The surface this nanobody covers on RelE, a bacterial addiction module toxin, combines a helical face with the edge of a neighbouring strand. Hydrophobic side chains lie between them, bordered by charged ones.

Target sequence: MYKLLISDRARKELKKISRLHQEAIITALVEIKSDPLSGKPLKRELTGRISYRVGVYRIIYKINKLDKTIQIMTAGHRSIVYN

Starting nanobody sequence: QVQLQESGGGLVQAGGSLRLSCAASGRDIYLGTAGWYRQAPGKEREFVATISIRGSTNYADSVKGRFTISRDNAKNTVYLQMNSLKPEDTAVYYCAAAVVTIGPTTIEIDENFKYWGQGTQVTVSS

The predicted pose of the binder on its target:
Amino acid sequence: MYKLLISDRARKELKKISRLHQEAIITALVEIKSDPLSGKPLKRELTGRISYRVGVYRIIYKINKLDKTIQIMTAGHRSIVYN
Amino acid sequence: QVQLQESGGGLVQAGGSLRLSCAASGRDIYLGTAGWYRQAPGKEREFVATISIRGSTNYADSVKGRFTISRDNAKNTVYLQMNSLKPEDTAVYYCAAAVVTIGPTTIEIDENFKYWGQGTQVTVSS
Repeated sequence: MYKLLISDRARKELKKISRLHQEAIITALVEIKSDPLSGKPLKRELTGRISYRVGVYRIIYKINKLDKTIQIMTAGHRSIVYN
Repeated sequence: QVQLQESGGGLVQAGGSLRLSCAASGRDIYLGTAGWYRQAPGKEREFVATISIRGSTNYADSVKGRFTISRDNAKNTVYLQMNSLKPEDTAVYYCAAAVVTIGPTTIEIDENFKYWGQGTQVTVSS
């Protein structure tokens, strides 16, 4: 079973999002924990990261299989999360 | 530090309706799966209804078609609408929930019903 970690950036981004959209993102985090490979693997300079779609928002995360951890790197509008 | 508080219980005649509410207190918490259980005197606590974080519902056979569970995630609140009440529905009704907590470095998802309210009495007279 994977443990969810959250970066300081992602935590701060989540707090800026409306409660309604936070609900959808929280639901997606539950789904990511239960099925970490459900997101879309990213490429090029973002290789090793995975993107999970929540409407216009994206959750960007990494999986550490050895430690059994998922690090939530960013969670925000699709226009800003890939930086 | 999560507290669940039920409300809406009371005395009602058979055939009547009541709406129970369960509000979770605390910031940076979100309700996961939540549910209602009940316990009549001298009986074991029994399942009534559950609702998942996505809104999927399950009901005990004895209440199907009469009770409806719903949730308002913005208010961290779960409801039980009870229609066509029968004397057999007389019990203390308990809210139970799993929660998701956003911590400084972790996201904690408690998948068990770790949190329970103190209960609200529902009495249905004939």

Residues are numbered sequentially along each chain, without an antibody numbering scheme. Every structure and binding outcome described here is computed rather than measured. Each mutant is built on the best design so far and compared with it, and only improvements are carried forward.

## Mutant 1: p.Tyr30Trp

Tyr30 in the binder's CDR1 lies against target Arg19 and Ile26 and hydrogen-bonds to Gln22. Replacing it with tryptophan is expected to enhance affinity, and the mutation is kept. Trp30 packs against the same residues without the hydrogen bond, and binder Asp28 gains a salt bridge to target Lys15. The broader ring probably covers this helical patch more fully.

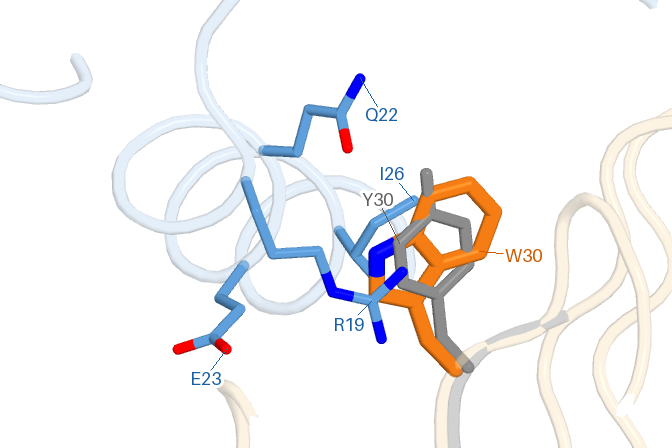
The p.Tyr30Trp site, with the old side chain in gray, the new one in orange and target Arg19, Gln22, Glu23 and Ile26 in blue. Dashes in these pictures mark polar contacts in a single prediction; the text counts only contacts that most of the models share.

## Mutant 2: p.Ile102Phe

In CDR3, phenylalanine replaces Ile102, which rests on target Leu14 and Ile26. The mutant comes out far behind in the prediction. Phe102 reaches target Ile6, Arg11, Leu14, Lys15 and Leu29, but binder Ile29 and Trp30 lose contacts with Arg19, as does binder Asn73 with Glu23. Accommodating the ring may push the rest of the nanobody out of position.

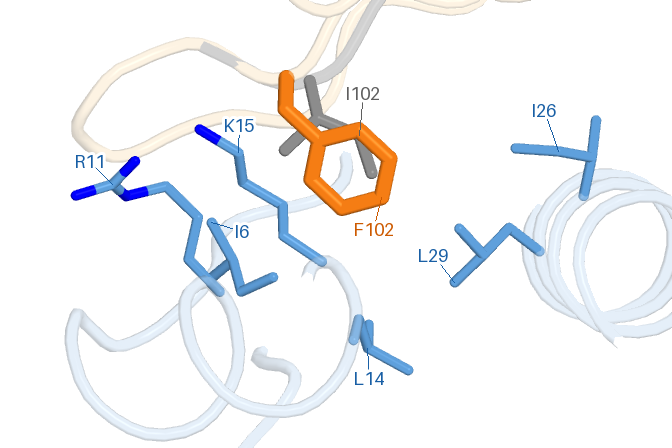
The p.Ile102Phe site among target Ile6, Arg11, Leu14, Lys15, Ile26 and Leu29.

## Mutant 3: p.Arg54Gly

Arg54 in CDR2 leans on target Glu31 and forms a salt bridge with it. Cutting it back to glycine leaves predicted affinity about the same. Gly54 has no lasting contact, and binder Asp28 loses its bridge to target Lys15. The Glu31 pairing seems dispensable, perhaps because water competes for these charges.

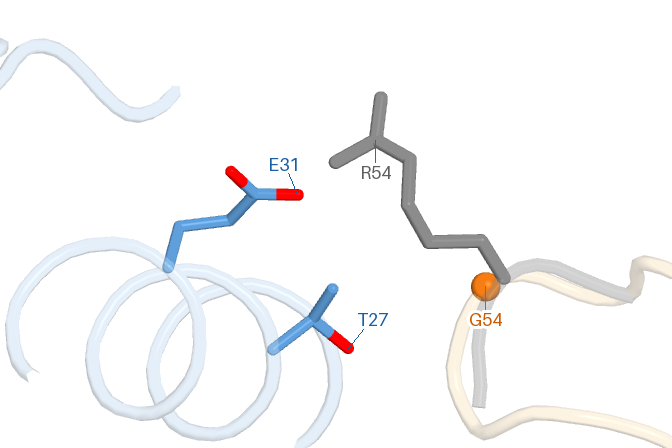
The p.Arg54Gly site beside target Thr27 and Glu31.

## Mutant 4: p.Thr106Arg

Thr106 in CDR3 only grazes the target strand from Lys3 to Ile6. With arginine here, the design performs about equally in silico. Arg106 lies along target Lys3 and Leu5, but its positive charge sits near that of Lys3, which may cancel the benefit.

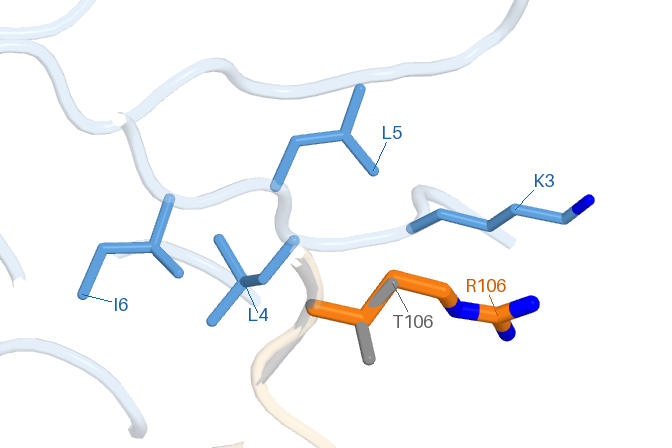
The p.Thr106Arg site along target Lys3 to Ile6.

## Mutant 5: p.Thr106Leu

The same lightly engaged Thr106 becomes leucine. The prediction is essentially unchanged. Leu106 contacts target Lys3, while binder Asp28 and Ile107 lose hold of target Lys15 and Leu29, respectively. A hydrophobic side chain apparently offers no net advantage here.

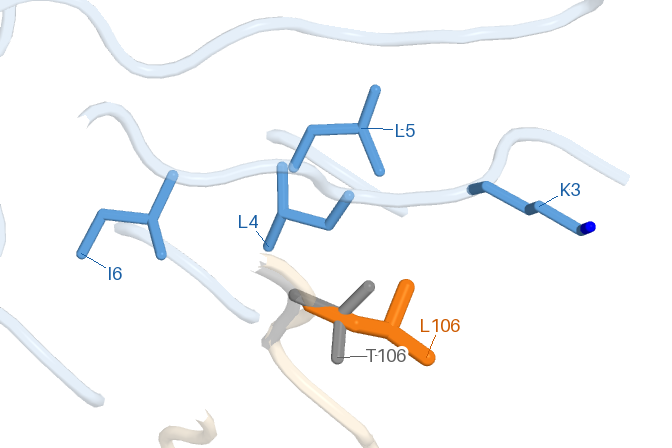
The p.Thr106Leu site along target Lys3 to Ile6.

## Mutant 6: p.Trp30Ile

Isoleucine replaces binder Trp30, which covers target Arg19, Gln22 and Ile26. This mutant underperforms badly in silico. Its placement on the target is too uncertain for contacts to be described. A short, branched side chain plausibly cannot span the patch that the ring covers.

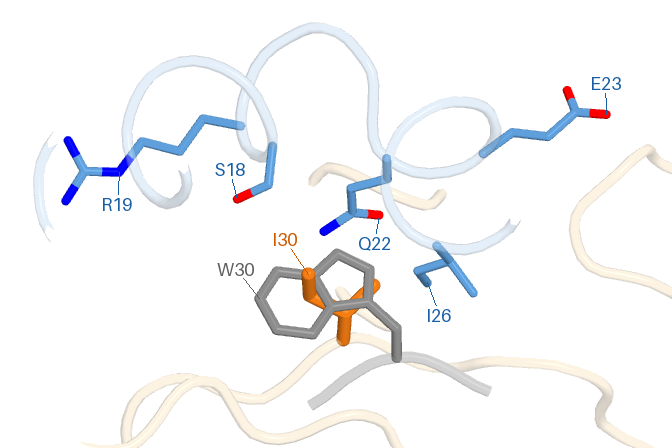
The p.Trp30Ile site with target Arg19, Gln22, Ile26 and their neighbours.

## Mutant 7: p.Ile102Leu

Binder Ile102, against target Leu14 and Ile26, becomes its isomer leucine. The mutant comes out ahead in the prediction and is now the best design so far. Leu102 nestles among target Ile6, Arg11, Leu14 and Lys15, and the backbone of binder Gly103 gains a hydrogen bond to Arg11, although binder Ile107 parts from target Leu29. Since size is unchanged, branching farther from the backbone probably gives the better fit.

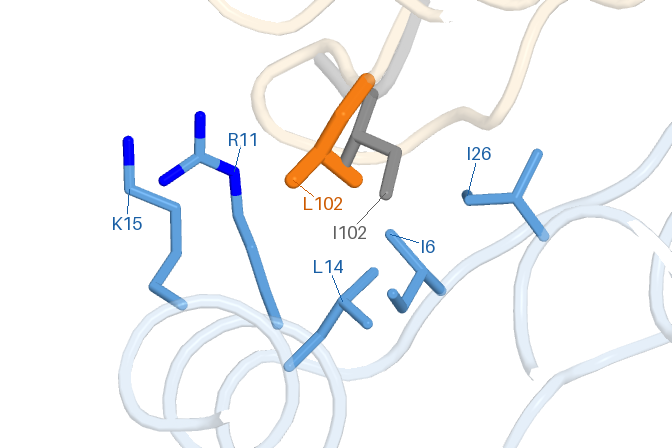
The p.Ile102Leu site among target Ile6, Arg11, Leu14, Lys15 and Ile26.

## Mutant 8: p.Arg54Asn

Binder Arg54, now resting on target Thr27 and paired with Glu31, becomes asparagine. No clear change in affinity is expected. Asn54 merely brushes those residues, again suggesting that the salt bridge contributes little.

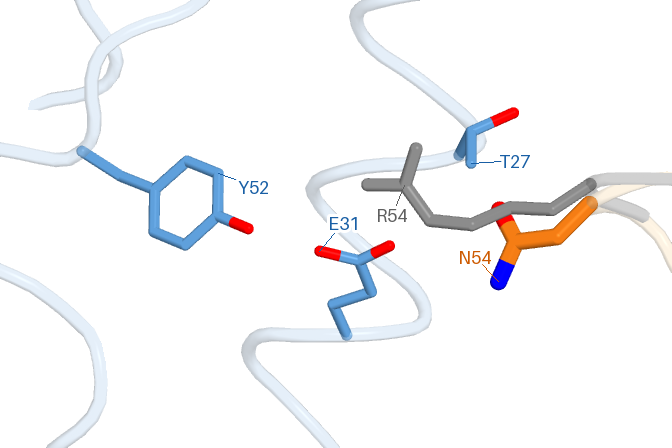
The p.Arg54Asn site with target Thr27, Glu31 and Tyr52.

## Mutant 9: p.Glu111Asp

Glu111 in CDR3, in glancing contact with target Met1 and Lys33, is shortened to aspartate. The designs come out about level in the prediction. Asp111 forms a salt bridge with Lys33, which may be too exposed to add much.

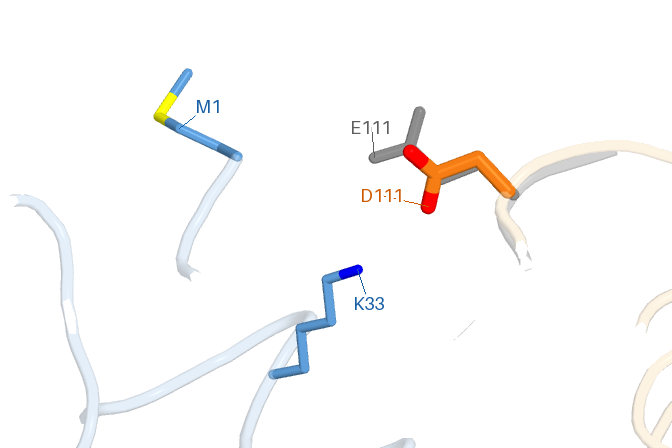
The p.Glu111Asp site near target Met1 and Lys33.

## Mutant 10: p.Trp30Ser

Serine takes the place of binder Trp30 over target Arg19, Gln22 and Ile26. The mutation is expected to reduce affinity sharply. Ser30 hydrogen-bonds to Gln22 and touches Ile26 but leaves Arg19 uncovered, and contacts made by binder Ile53, Arg54 and Asn73 shift or disappear. As with tyrosine, a hydrogen bond seems a poor substitute for tryptophan's broad surface.

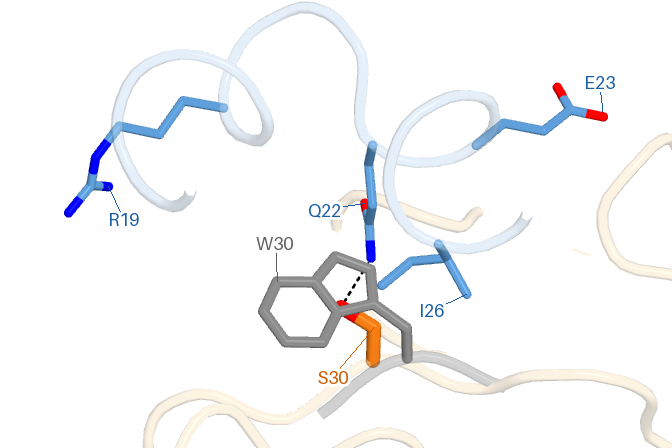
The p.Trp30Ser site with target Arg19, Gln22, Glu23 and Ile26.

## Mutant 11: p.Arg27Lys

Arg27 in CDR1 sits near the like-charged target Lys15. Swapping it for lysine makes little difference in silico. Lys27 has no stable contact with the target, so any repulsion it relieves is probably weak.

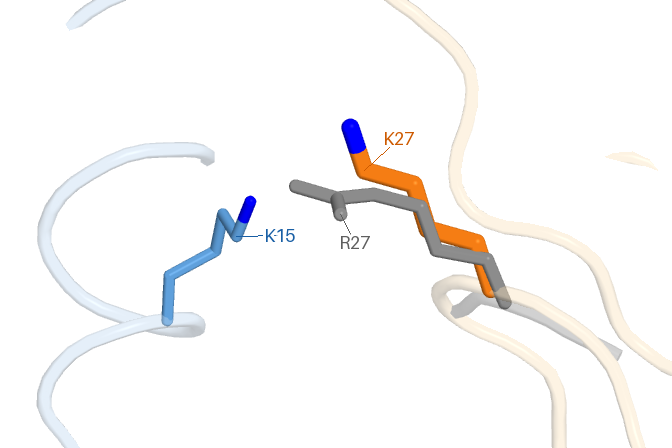
The p.Arg27Lys site near target Lys15.

## Mutant 12: p.Ile109Leu

Ile109 in CDR3, which fits against target Leu4, Val30 and Lys33, becomes leucine. The mutant underperforms in silico. Leu109 retains Val30 and Lys33 and adds a backbone hydrogen bond to the latter, but no longer meets Leu4. Isoleucine's shape seems better at bridging strand and helix here.

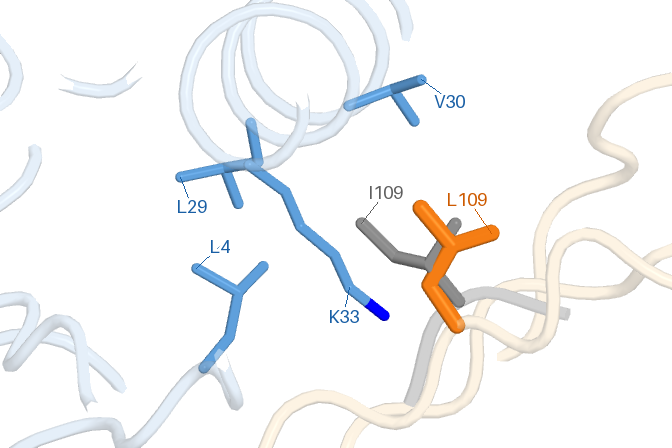
The p.Ile109Leu site with target Leu4, Leu29, Val30 and Lys33.

## Mutant 13: p.Leu102Tyr

Tyrosine replaces binder Leu102 among target Ile6, Arg11, Leu14 and Lys15. The prediction puts this mutant far behind. Tyr102 gives up Ile6, reaches target Leu29 and hydrogen-bonds to Ser18, while binder Trp30, Ile53 and Asn73 lose packing against target Arg19, Thr27 and Glu23, respectively. The resemblance to phenylalanine suggests that an aromatic ring here displaces other parts of the interface.

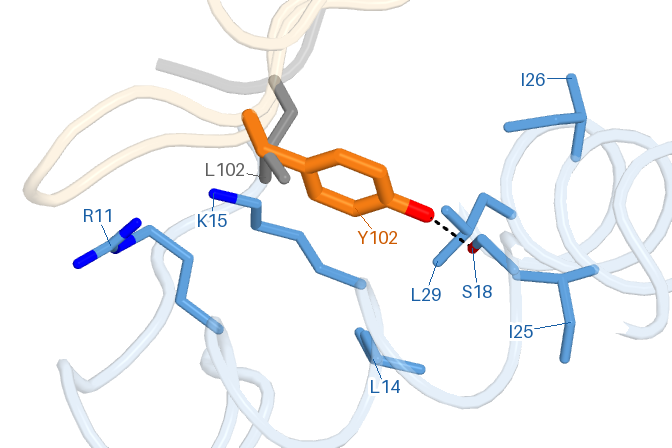
The p.Leu102Tyr site with target Arg11, Leu14, Lys15, Ser18, Leu29 and their neighbours.

## Mutant 14: p.Asp28Gly

Asp28 in CDR1 now forms salt bridges with target Arg11 and Lys15. Changing it to glycine is expected to reduce affinity. Gly28 makes no persistent contact. Because earlier mutants shed the Lys15 bridge without penalty, the cost may come from leaving the whole basic patch unpaired, or from a more flexible loop.

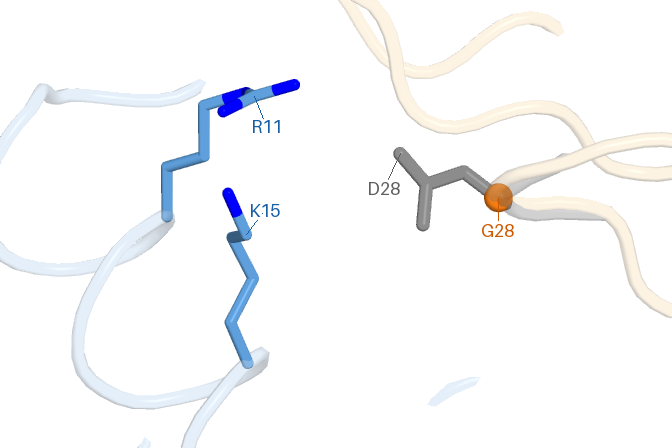
The p.Asp28Gly site facing target Arg11 and Lys15.

## Mutant 15: p.Gly32Lys

Gly32 in CDR1, which has no consistent contact with the target, becomes lysine. The mutant outperforms the best design so far in silico and takes its place. Lys32 only skims target Val30, while binder Ile107 regains target Leu29. These contacts do not clearly explain the gain, which may be indirect.

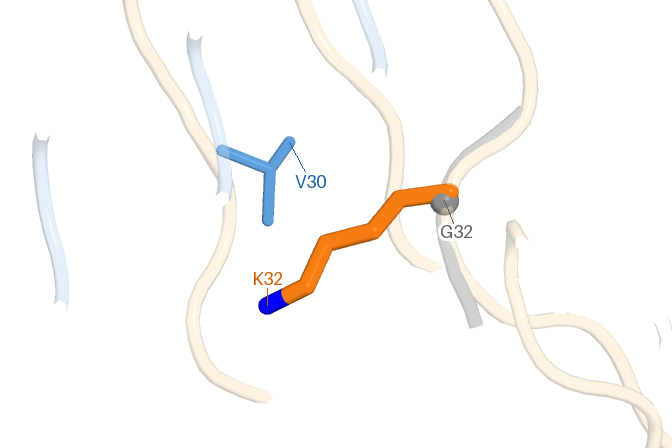
The p.Gly32Lys site near target Val30.

## Mutant 16: p.Val100Tyr

Val100 in CDR3, seated on target Ile26, becomes tyrosine. A large reduction in affinity is predicted. Tyr100 extends from Ile26 to Val30, but binder Ile107 and Ile109 lose target Leu29 and Val30, respectively, and binder Ala74 loses its backbone hydrogen bond to target Glu23. The ring probably crowds its CDR3 neighbours off the helix.

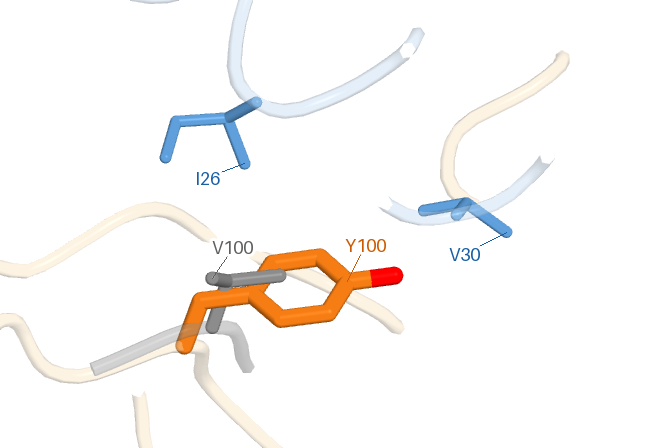
The p.Val100Tyr site with target Ile26 and Val30.

## Mutant 17: p.Thr106Arg

Binder Thr106, still skimming target Lys3 to Ile6, becomes arginine in a design that now carries Leu102 and Lys32. Predicted affinity again holds about steady. Arg106 rests on target Leu5 near the positive Lys3, and binder Ile107 loses target Leu29. Small gains and losses seem to balance.

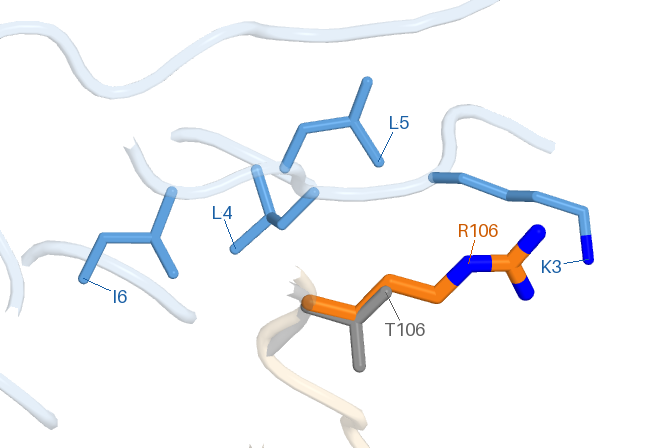
The p.Thr106Arg site beside target Lys3, Leu4, Leu5 and Ile6.

## Mutant 18: p.Thr105Trp

Thr105 in CDR3 shares a backbone-to-backbone hydrogen bond with target Ile6. Tryptophan here comes out neither ahead nor behind in the prediction. Trp105 keeps that bond and adds no packing, suggesting that this position works through its main chain.

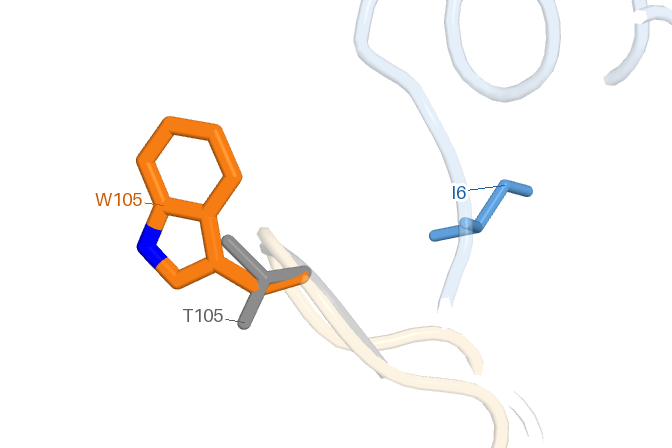
The p.Thr105Trp site beside target Ile6.

## The best design and what the target favours

Mutant 15 is the best overall. It carries p.Tyr30Trp, p.Gly32Lys and p.Ile102Leu and comes out far ahead of the starting nanobody, with a confidently predicted interface.

Final sequence: QVQLQESGGGLVQAGGSLRLSCAASGRDIWLKTAGWYRQAPGKEREFVATISIRGSTNYADSVKGRFTISRDNAKNTVYLQMNSLKPEDTAVYYCAAAVVTLGPTTIEIDENFKYWGQGTQVTVSS

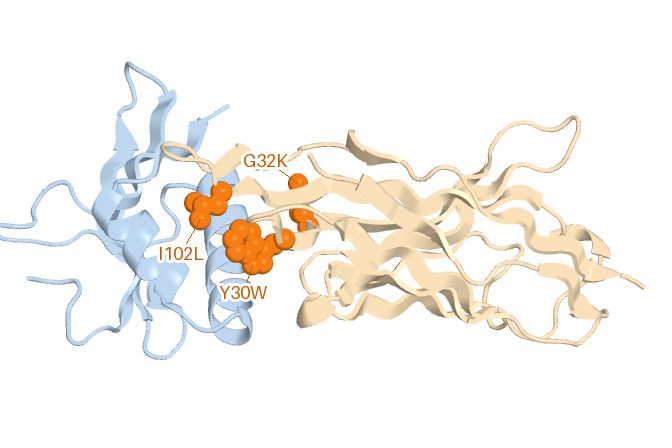
The final complex, with the target in pale blue, the binder in pale orange and side chains that differ from the start as orange spheres.

The predictions favour closely fitted hydrophobic side chains. Binder position 30 does best with a broad aromatic ring, tryptophan, over target Arg19, Gln22 and Ile26. Position 102 prefers leucine among target Ile6, Arg11, Leu14 and Lys15, whereas position 109 prefers isoleucine against Val30 and Lys33. Position 100 suits a compact valine on target Ile26.

Around this core, the models support keeping an acidic residue at binder position 28, opposite target Arg11 and Lys15, and lysine at 32, though its role is unclear. The backbones of binder Thr105 and Ile107 pair with the target strand at Ile6 and Leu4, an arrangement probably worth preserving, although no mutant tests its loss. Binder positions 27, 54, 105, 106 and 111 tolerate the substitutions tried without gaining from them.

The predictions argue most strongly against small side chains at binder position 30 and aromatic rings at 100 or 102, where extra local contact comes with losses elsewhere in the interface.